Scientist: The target is a WYL domain containing protein from Pseudobacteroides: MYNEDIKETLIKAISQRKPIKFRYNSPDDDVTGERIGYSHAMYINYYTGNILVDIYQTAGDSNEKKVIPEWRQFKLSCIDNIEILADKQFEVQKDYKPNSPKYKNCIAKI

The starting minibinder is: MKVLGIYEDEANVIAVIEKDGKESVLIAEKDSDSKKLKKDLPKELKKKLGSPKESKKKMIEIQKDLKSGKLNVYKIFDNVDDFISYLKKNA

Structure prediction before any mutation:
Amino acid sequence: MYNEDIKETLIKAISQRKPIKFRYNSPDDDVTGERIGYSHAMYINYYTGNILVDIYQTAGDSNEKKVIPEWRQFKLSCIDNIEILADKQFEVQKDYKPNSPKYKNCIAKI
Amino acid sequence: MKVLGIYEDEANVIAVIEKDGKESVLIAEKDSDSKKLKKDLPKELKKKLGSPKESKKKMIEIQKDLKSGKLNVYKIFDNVDDFISYLKKNA
Repeated sequence: MYNEDIKETLIKAISQRKPIKFRYNSPDDDVTGERIGYSHAMYINYYTGNILVDIYQTAGDSNEKKVIPEWRQFKLSCIDNIEILADKQFEVQKDYKPNSPKYKNCIAKI
Repeated sequence: MKVLGIYEDEANVIAVIEKDGKESVLIAEKDSDSKKLKKDLPKELKKKLGSPKESKKKMIEIQKDLKSGKLNVYKIFDNVDDFISYLKKNA
């Protein structure tokens, strides 16, 4: 019951290749500002059972001193305040690997 | 406990451990990238980090052994920080 609206929004954003704006609240990530990213895959982590989303983050805060844009995997249960940027479109990232074994049990992917 | 090796893929870090003569695994889900392993692991445990090639091979073997019941999960962590803290305390 938790995050069904967020889950459905992410599935839509992946299918339509539209950017999202979102917040992320995780114990290991104390950066709570808004982020923008290109969602490519939603899948179940075989080992933990958590639903993860591989997002190419293009803007916003990061708890790592990494150069944005960068690939991140986000836990669905920690995603908040999601919005599709309906007036925008993204192209699939060149380094996206849709046949990765981690996506074998995917919920949605490009 | 004795850490035999530490391996990773894009989503997880796995330590193969031996305790009381039995091999098991500790599993941590990555909330951040693997830089925390190189930064925060004690020196003795850093020696147990597998190379990228070794990790790729070992992670496949571990998954097969978990599926067949040859290996068991000892503990799962939702983040790498808790995983590292546990190793510092118990290994």

Where do they meet?

Colleague: Binder Asn12, Ile14, Ile27 and Leu66 gather around target Tyr47, while binder Glu29 hydrogen-bonds to target Asn45, Thr48 and Asn50. All structures and binding changes here are computed predictions, not measurements.

Scientist: Should I worry about Glu10Lys/Ala11Gly/Ile14Gly/Lys35Glu in the binder? Glu10 salt-bridges target Lys102, Ala11's backbone bonds to target Gln73, Ile14 meets target Tyr47, and Lys35 grazes target Lys66.

Colleague: Yes, predicted binding is far worse, with no reliable pose. The charge reversals or a flexible glycine within a strand could be responsible.

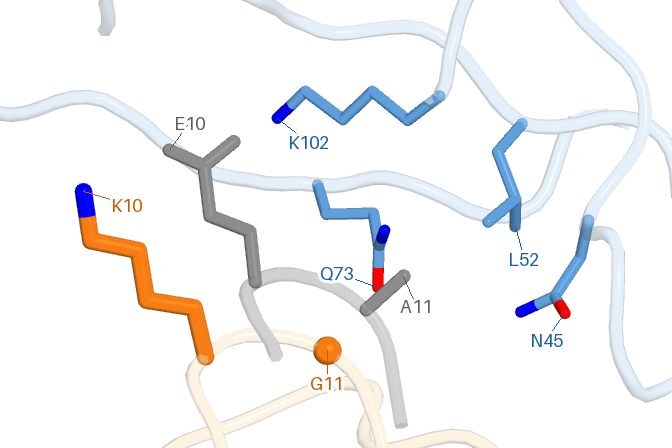
Glu10Lys and Ala11Gly near target Gln73 and Lys102, with old side chains gray, new ones orange and target residues blue. Here and below, any dashes link polar atoms that lie close in one sampled model; the text follows the consensus of the predictions, so the two can differ.

Scientist: Is Gln63Leu a better binder? This third-helix glutamine rests against target Tyr46.

Colleague: Yes, it is predicted better and becomes the current lead. The pose shifts, Leu63 reaches both target Tyr46 and Tyr47, and binder Met59 gains a backbone hydrogen bond to the latter. A nonpolar side chain probably suits these rings.

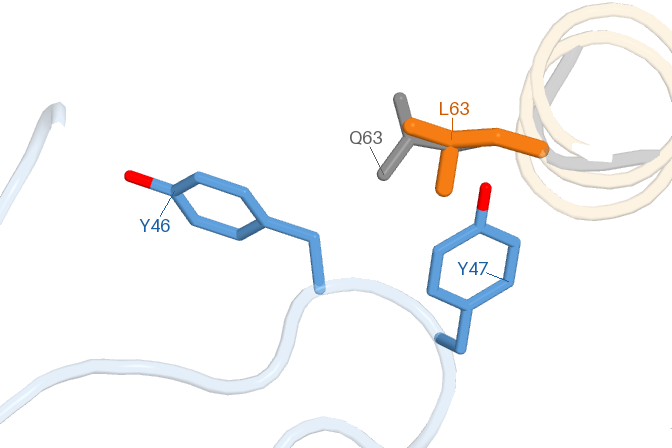
Gln63Leu beside target Tyr46 and Tyr47, with the old binder overlaid on the new pose.

Scientist: True or false: Glu29Tyr/Ile76Lys weakens binding. Both strand residues touch target Thr48, and Glu29 supplies those hydrogen bonds.

Colleague: True, predicted binding falls sharply, and no dependable pose emerges. Tyrosine may be too bulky for that polar site, though the lysine could also hurt.

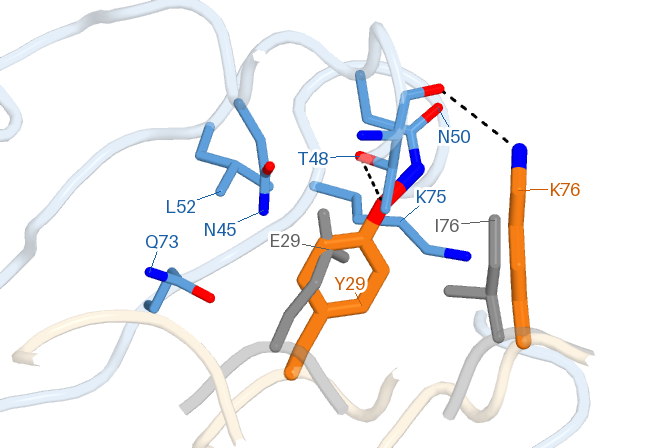
Glu29Tyr and Ile76Lys near target Asn45, Thr48 and Asn50.

Scientist: Evaluate Glu29Asp/Ser32Asp/Met59Leu/Leu63His. Besides Glu29's network, it involves Ser32's hydrogen bond to target Lys66 and the helix contacts with the target tyrosines.

Colleague: It probably underperforms the current lead badly. Its placement is uncertain, and no single edit can be blamed.

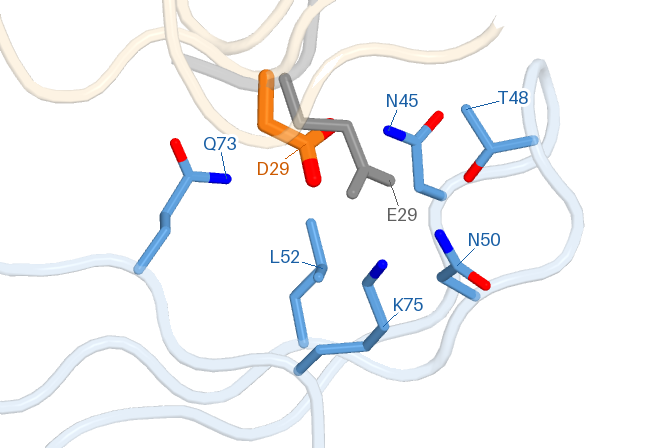
Glu29Asp overlaid on the earlier pose, near target Asn45, Thr48 and Asn50.

Scientist: How would Ser32Phe/Lys36Leu change the interaction? Loop residue Ser32 bonds to target Lys66, and Lys36 sits near that same positive charge.

Colleague: It is expected to strengthen it, and both edits carry forward. Phe32 lies against target Asp54 and Trp71, while Leu36 has no lasting contact. Aromatic packing is a plausible reason, although reduced repulsion may contribute.

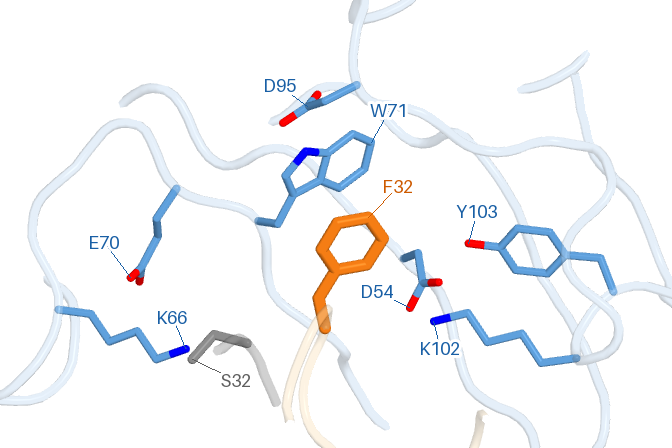
Ser32Phe near target Asp54, Lys66 and Trp71.

Scientist: Could Asp40Glu/Ile60Lys wreck binding? Both are helical; Asp40 has no stable contact, and Ile60 brushes target Tyr47.

Colleague: No, predicted binding is about the same, so the current lead stays. Both positions remain peripheral, which probably explains the tolerance.

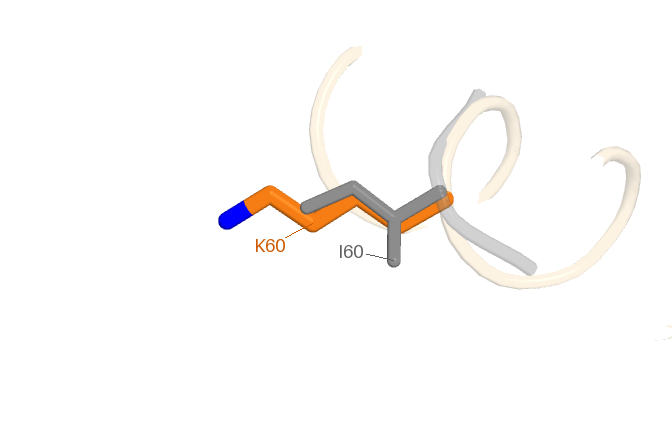
Ile60Lys, with no target residue close enough to draw.

Scientist: Is Glu44Gly better? This second-helix glutamate doesn't engage the target.

Colleague: No, it is predicted comparable and isn't kept. Glycine doesn't engage the target either.

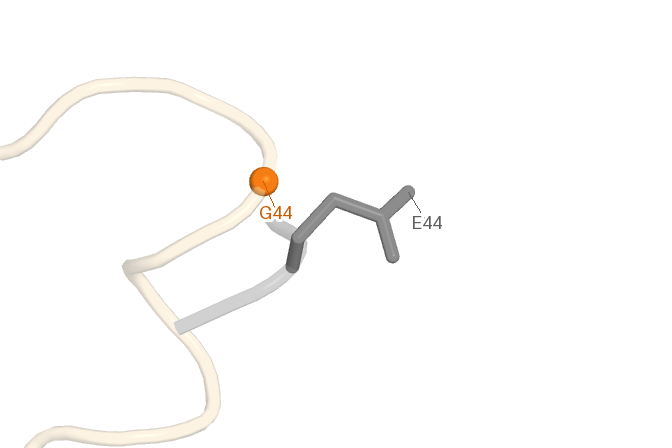
Glu44Gly, with no target residue in drawing range.

Scientist: True or false: Glu29Asp alone weakens binding, given Glu29's bonds to target Asn45, Thr48 and Asn50.

Colleague: True, and the predicted loss is large. Aspartate keeps those bonds, but binder Lys30 loses its backbone bond to target Gln73, and binder Ile62 leaves target Tyr47. The shorter side chain may reach its partners only at the expense of the surrounding fit.

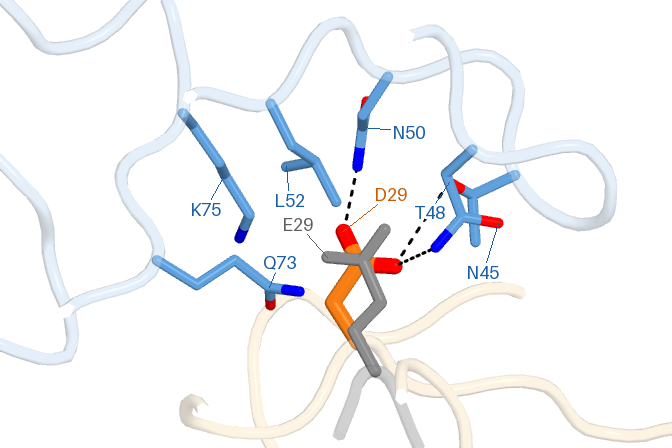
Glu29Asp among target Asn45, Thr48, Asn50 and Lys75.

Scientist: Evaluate Asp9Ser/Glu10Leu/Leu66Ile. Asp9 skims target Tyr47, Leu66 presses against it, and Glu10 meets target Pro101.

Colleague: It is predicted to underperform the current lead. Leu10 keeps the proline contact, but Ser9 disengages and Ile66 scarcely reaches the tyrosine. Looser packing around that ring may be the cost.

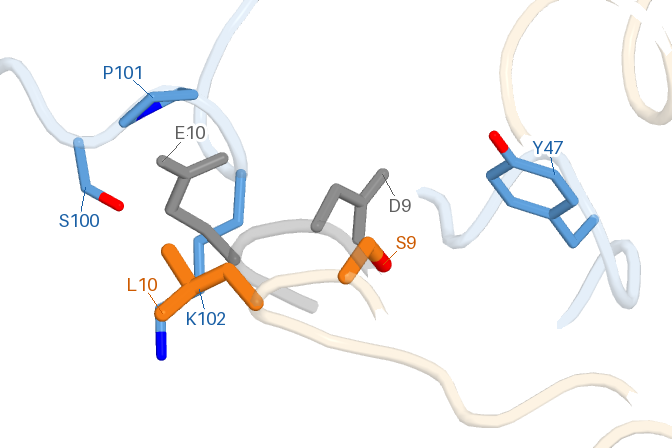
Glu10Leu and Asp9Ser near target Tyr47 and Pro101.

Scientist: What would Ile27Leu/Asp78Glu do? Strand residue Ile27 contacts target Tyr47 and Thr48; loop residue Asp78 salt-bridges target Lys75 beside target Asp28.

Colleague: It would greatly weaken modelled binding. Leu27 keeps only the tyrosine contact, and Glu78 loses its partners. Shape and length seem important even when chemistry is conserved, though either edit could dominate.

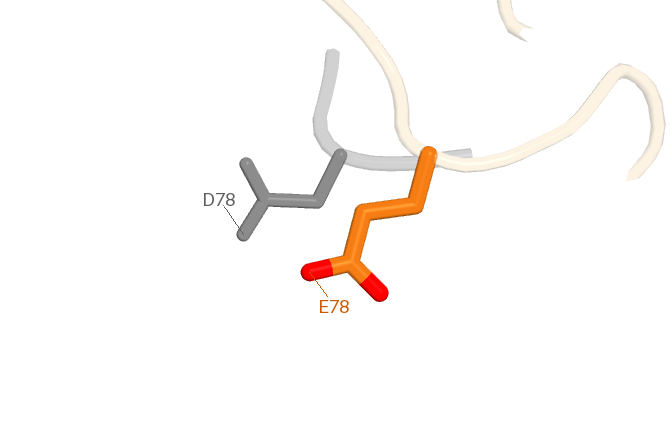
Asp78Glu, with the old binder overlaid on the new pose and no target residue near enough to draw.

Scientist: Should Asn12Ile/Leu63Ala/Val73Glu worry me? Asn12 hydrogen-bonds to target Asn45, Leu63 covers target Tyr46 and Tyr47, and Val73 grazes the latter.

Colleague: Yes, binding is predicted to worsen greatly, without a settled pose. Isoleucine's side chain cannot hydrogen-bond and alanine offers little packing surface, so both are suspects.

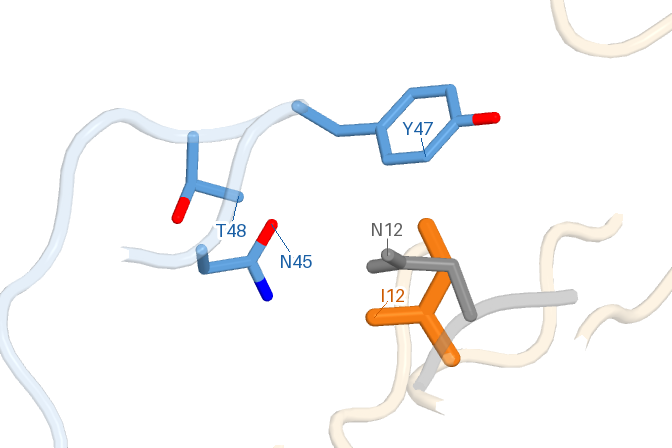
Asn12Ile near target Asn45, Tyr47 and Thr48.

Scientist: Is Ile27Glu better? It replaces the side chain lying against target Tyr47 and Thr48.

Colleague: No, it is predicted far worse, with no convincing placement. Burying a charge in this packed spot is probably costly.

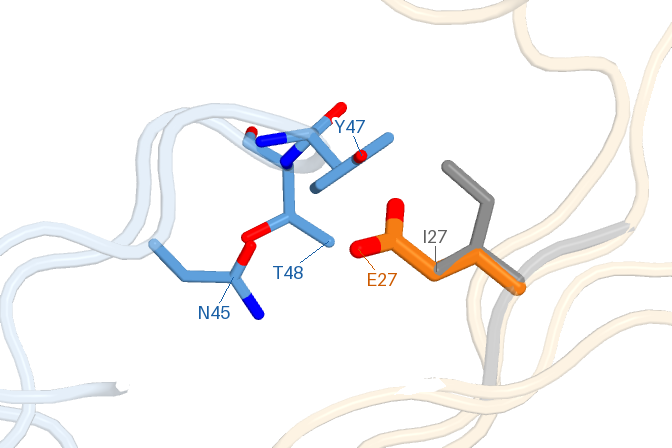
Ile27Glu overlaid on the earlier pose, near target Tyr47 and Thr48.

Scientist: True or false: Glu10Tyr/Leu36Lys/Asp40Glu/Ile60Lys binds less well. Glu10 touches target Pro101; the others make little or no contact.

Colleague: False, it is predicted better and becomes the current lead. Tyr10 rests on the proline, the others stay peripheral, and binder Asp78 gains a hydrogen bond to target Ser26. That bond or the ring packing might help, but neither is isolated.

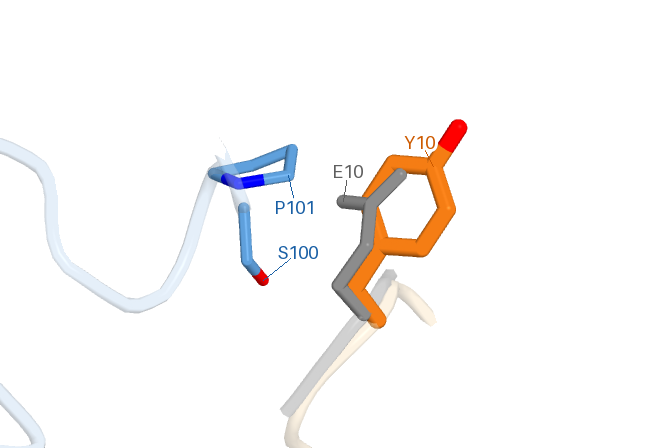
Glu10Tyr beside target Ser100 and Pro101.

Scientist: Evaluate Asp31Arg/Asp33Pro/Lys60Val/Asp78Asn. These loop aspartates form salt bridges with target Lys66, Arg72 and Lys75, while Lys60 skims target Tyr47.

Colleague: It probably underperforms the current lead. Those bridges vanish, and Arg31, despite pairing with target Glu64, faces positive target Lys66 and Arg72. Binder Phe32 also loses some packing. Acidic loops seem better suited here.

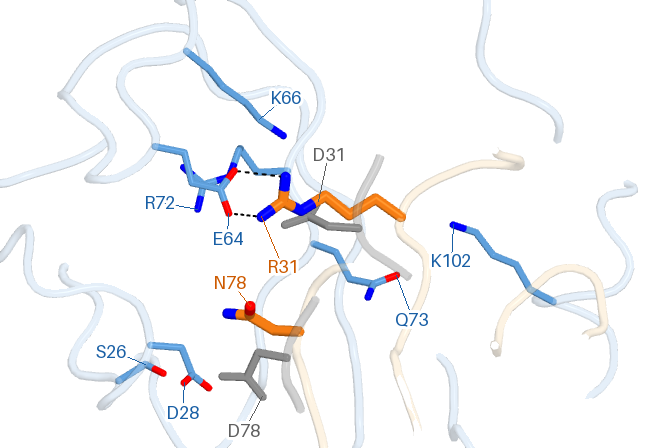
Asp31Arg and Asp78Asn near target Asp28, Glu64, Lys66 and Arg72.

Scientist: How would Tyr10Glu/Asp33Ser/Leu63Gln/Asp82Ser change things? Tyr10 meets target Pro101, Asp33 pairs with target Lys66, Leu63 covers the target tyrosines, and Asp82 lies near target Asp28.

Colleague: It would weaken predicted binding. Glu10 and Gln63 keep those contacts, while neither serine engages. The lost salt bridge or greater polarity against the tyrosines could explain it.

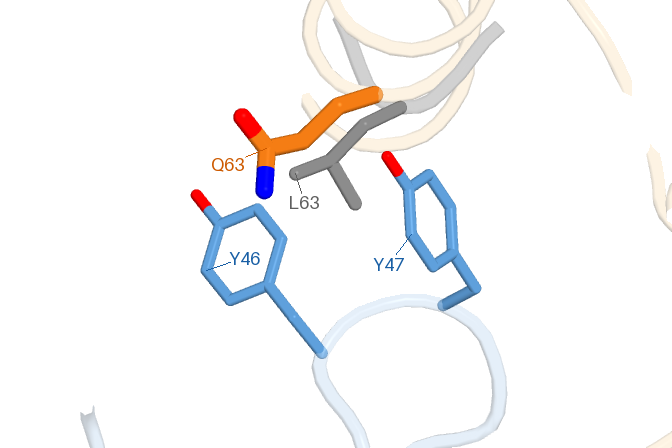
Leu63Gln beside target Tyr46 and Tyr47.

Scientist: Might Tyr10Glu/Asp82Ser/Tyr86Phe wreck binding? It repeats the edits near target Pro101 and Asp28; Tyr86, in the fourth helix, has no stable target contact.

Colleague: No, it is expected to enhance binding and becomes the current lead. Glu10 keeps the proline contact, Ser82 and Phe86 make none, and binder Asp31 settles against target Arg72 and Gln73. Less repulsion from target Asp28 may help. This points to Asp33Ser or Leu63Gln behind the previous loss, although Tyr86Phe clouds the comparison.

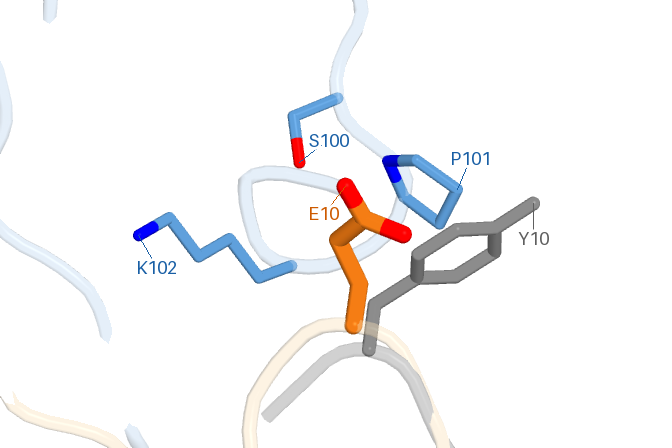
Tyr10Glu near target Ser100, Pro101 and Lys102.

Scientist: Is Glu44Gly better in this background, where Glu44 still has no target partner?

Colleague: No, it is again predicted comparable and is left out. Glycine adds no contact.

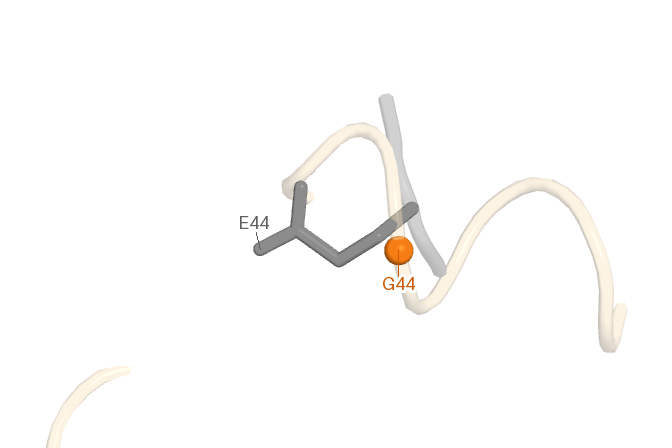
Glu44Gly, with no target residue close enough to show.

Scientist: True or false: Asn12Val/Asp78Pro weakens binding. Asn12 bonds to target Asn45, and Asp78 to target Ser26 and Lys75.

Colleague: True, it is predicted to bind less well. Val12 touches target Tyr47 and Pro78 touches target Asp28, but those polar bonds disappear, as does binder Glu29's bond to target Asn45. Packing apparently cannot replace them.

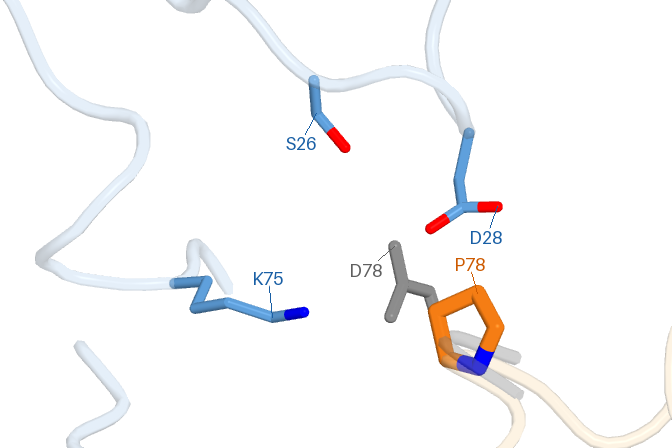
Asp78Pro near target Ser26, Asp28 and Lys75.

Scientist: Evaluate Ile27Val/Glu29Asp/Asp31Leu/Lys36Glu. Ile27 and Glu29 hold the target's Thr48 region, Asp31 salt-bridges target Arg72, and Lys36 grazes target Glu64.

Colleague: It is predicted to fall far below the current lead. The pose shifts: Val27 hardly reaches target Tyr47, Asp29 switches to target Tyr43 and Gln73, and Leu31 loses the salt bridge. Disturbing several anchors together probably displaces the binder.

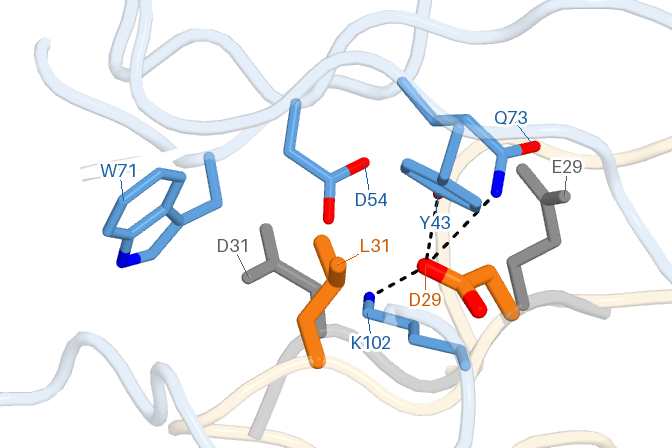
Glu29Asp and Asp31Leu near target Tyr43, Trp71 and Gln73, with the old binder overlaid on the new pose.

Scientist: Which design is best overall?

Colleague: The one carrying Ser32Phe/Asp40Glu/Ile60Lys/Gln63Leu/Asp82Ser/Tyr86Phe, predicted to bind far better than the start: MKVLGIYEDEANVIAVIEKDGKESVLIAEKDFDSKKLKKELPKELKKKLGSPKESKKKMKEILKDLKSGKLNVYKIFDNVDSFISFLKKNA

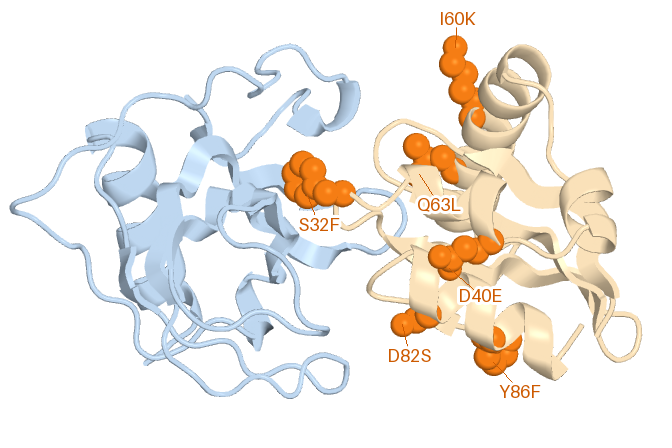
The final complex, with the target pale blue, the binder pale orange and side chains that differ from the start as orange spheres.

Scientist: So what does this target want?

Colleague: The predictions favor nonpolar packing around target Tyr46 and Tyr47, notably from binder Ile27 and Leu63, beside hydrogen bonds from binder Asn12 and Glu29. They also favor an aromatic binder residue 32 against target Trp71, and binder aspartates 31 and 78 facing target Arg72 and Lys75. Single edits support binder positions 27, 29 and 63; the rest is inferred from combinations. Binder positions 40, 44 and 60 appear tolerant. The predictions argue against shortening binder Glu29, putting an acid at position 27, thinning the packing around target Tyr47, or removing the loop aspartates that meet the target's positive charges.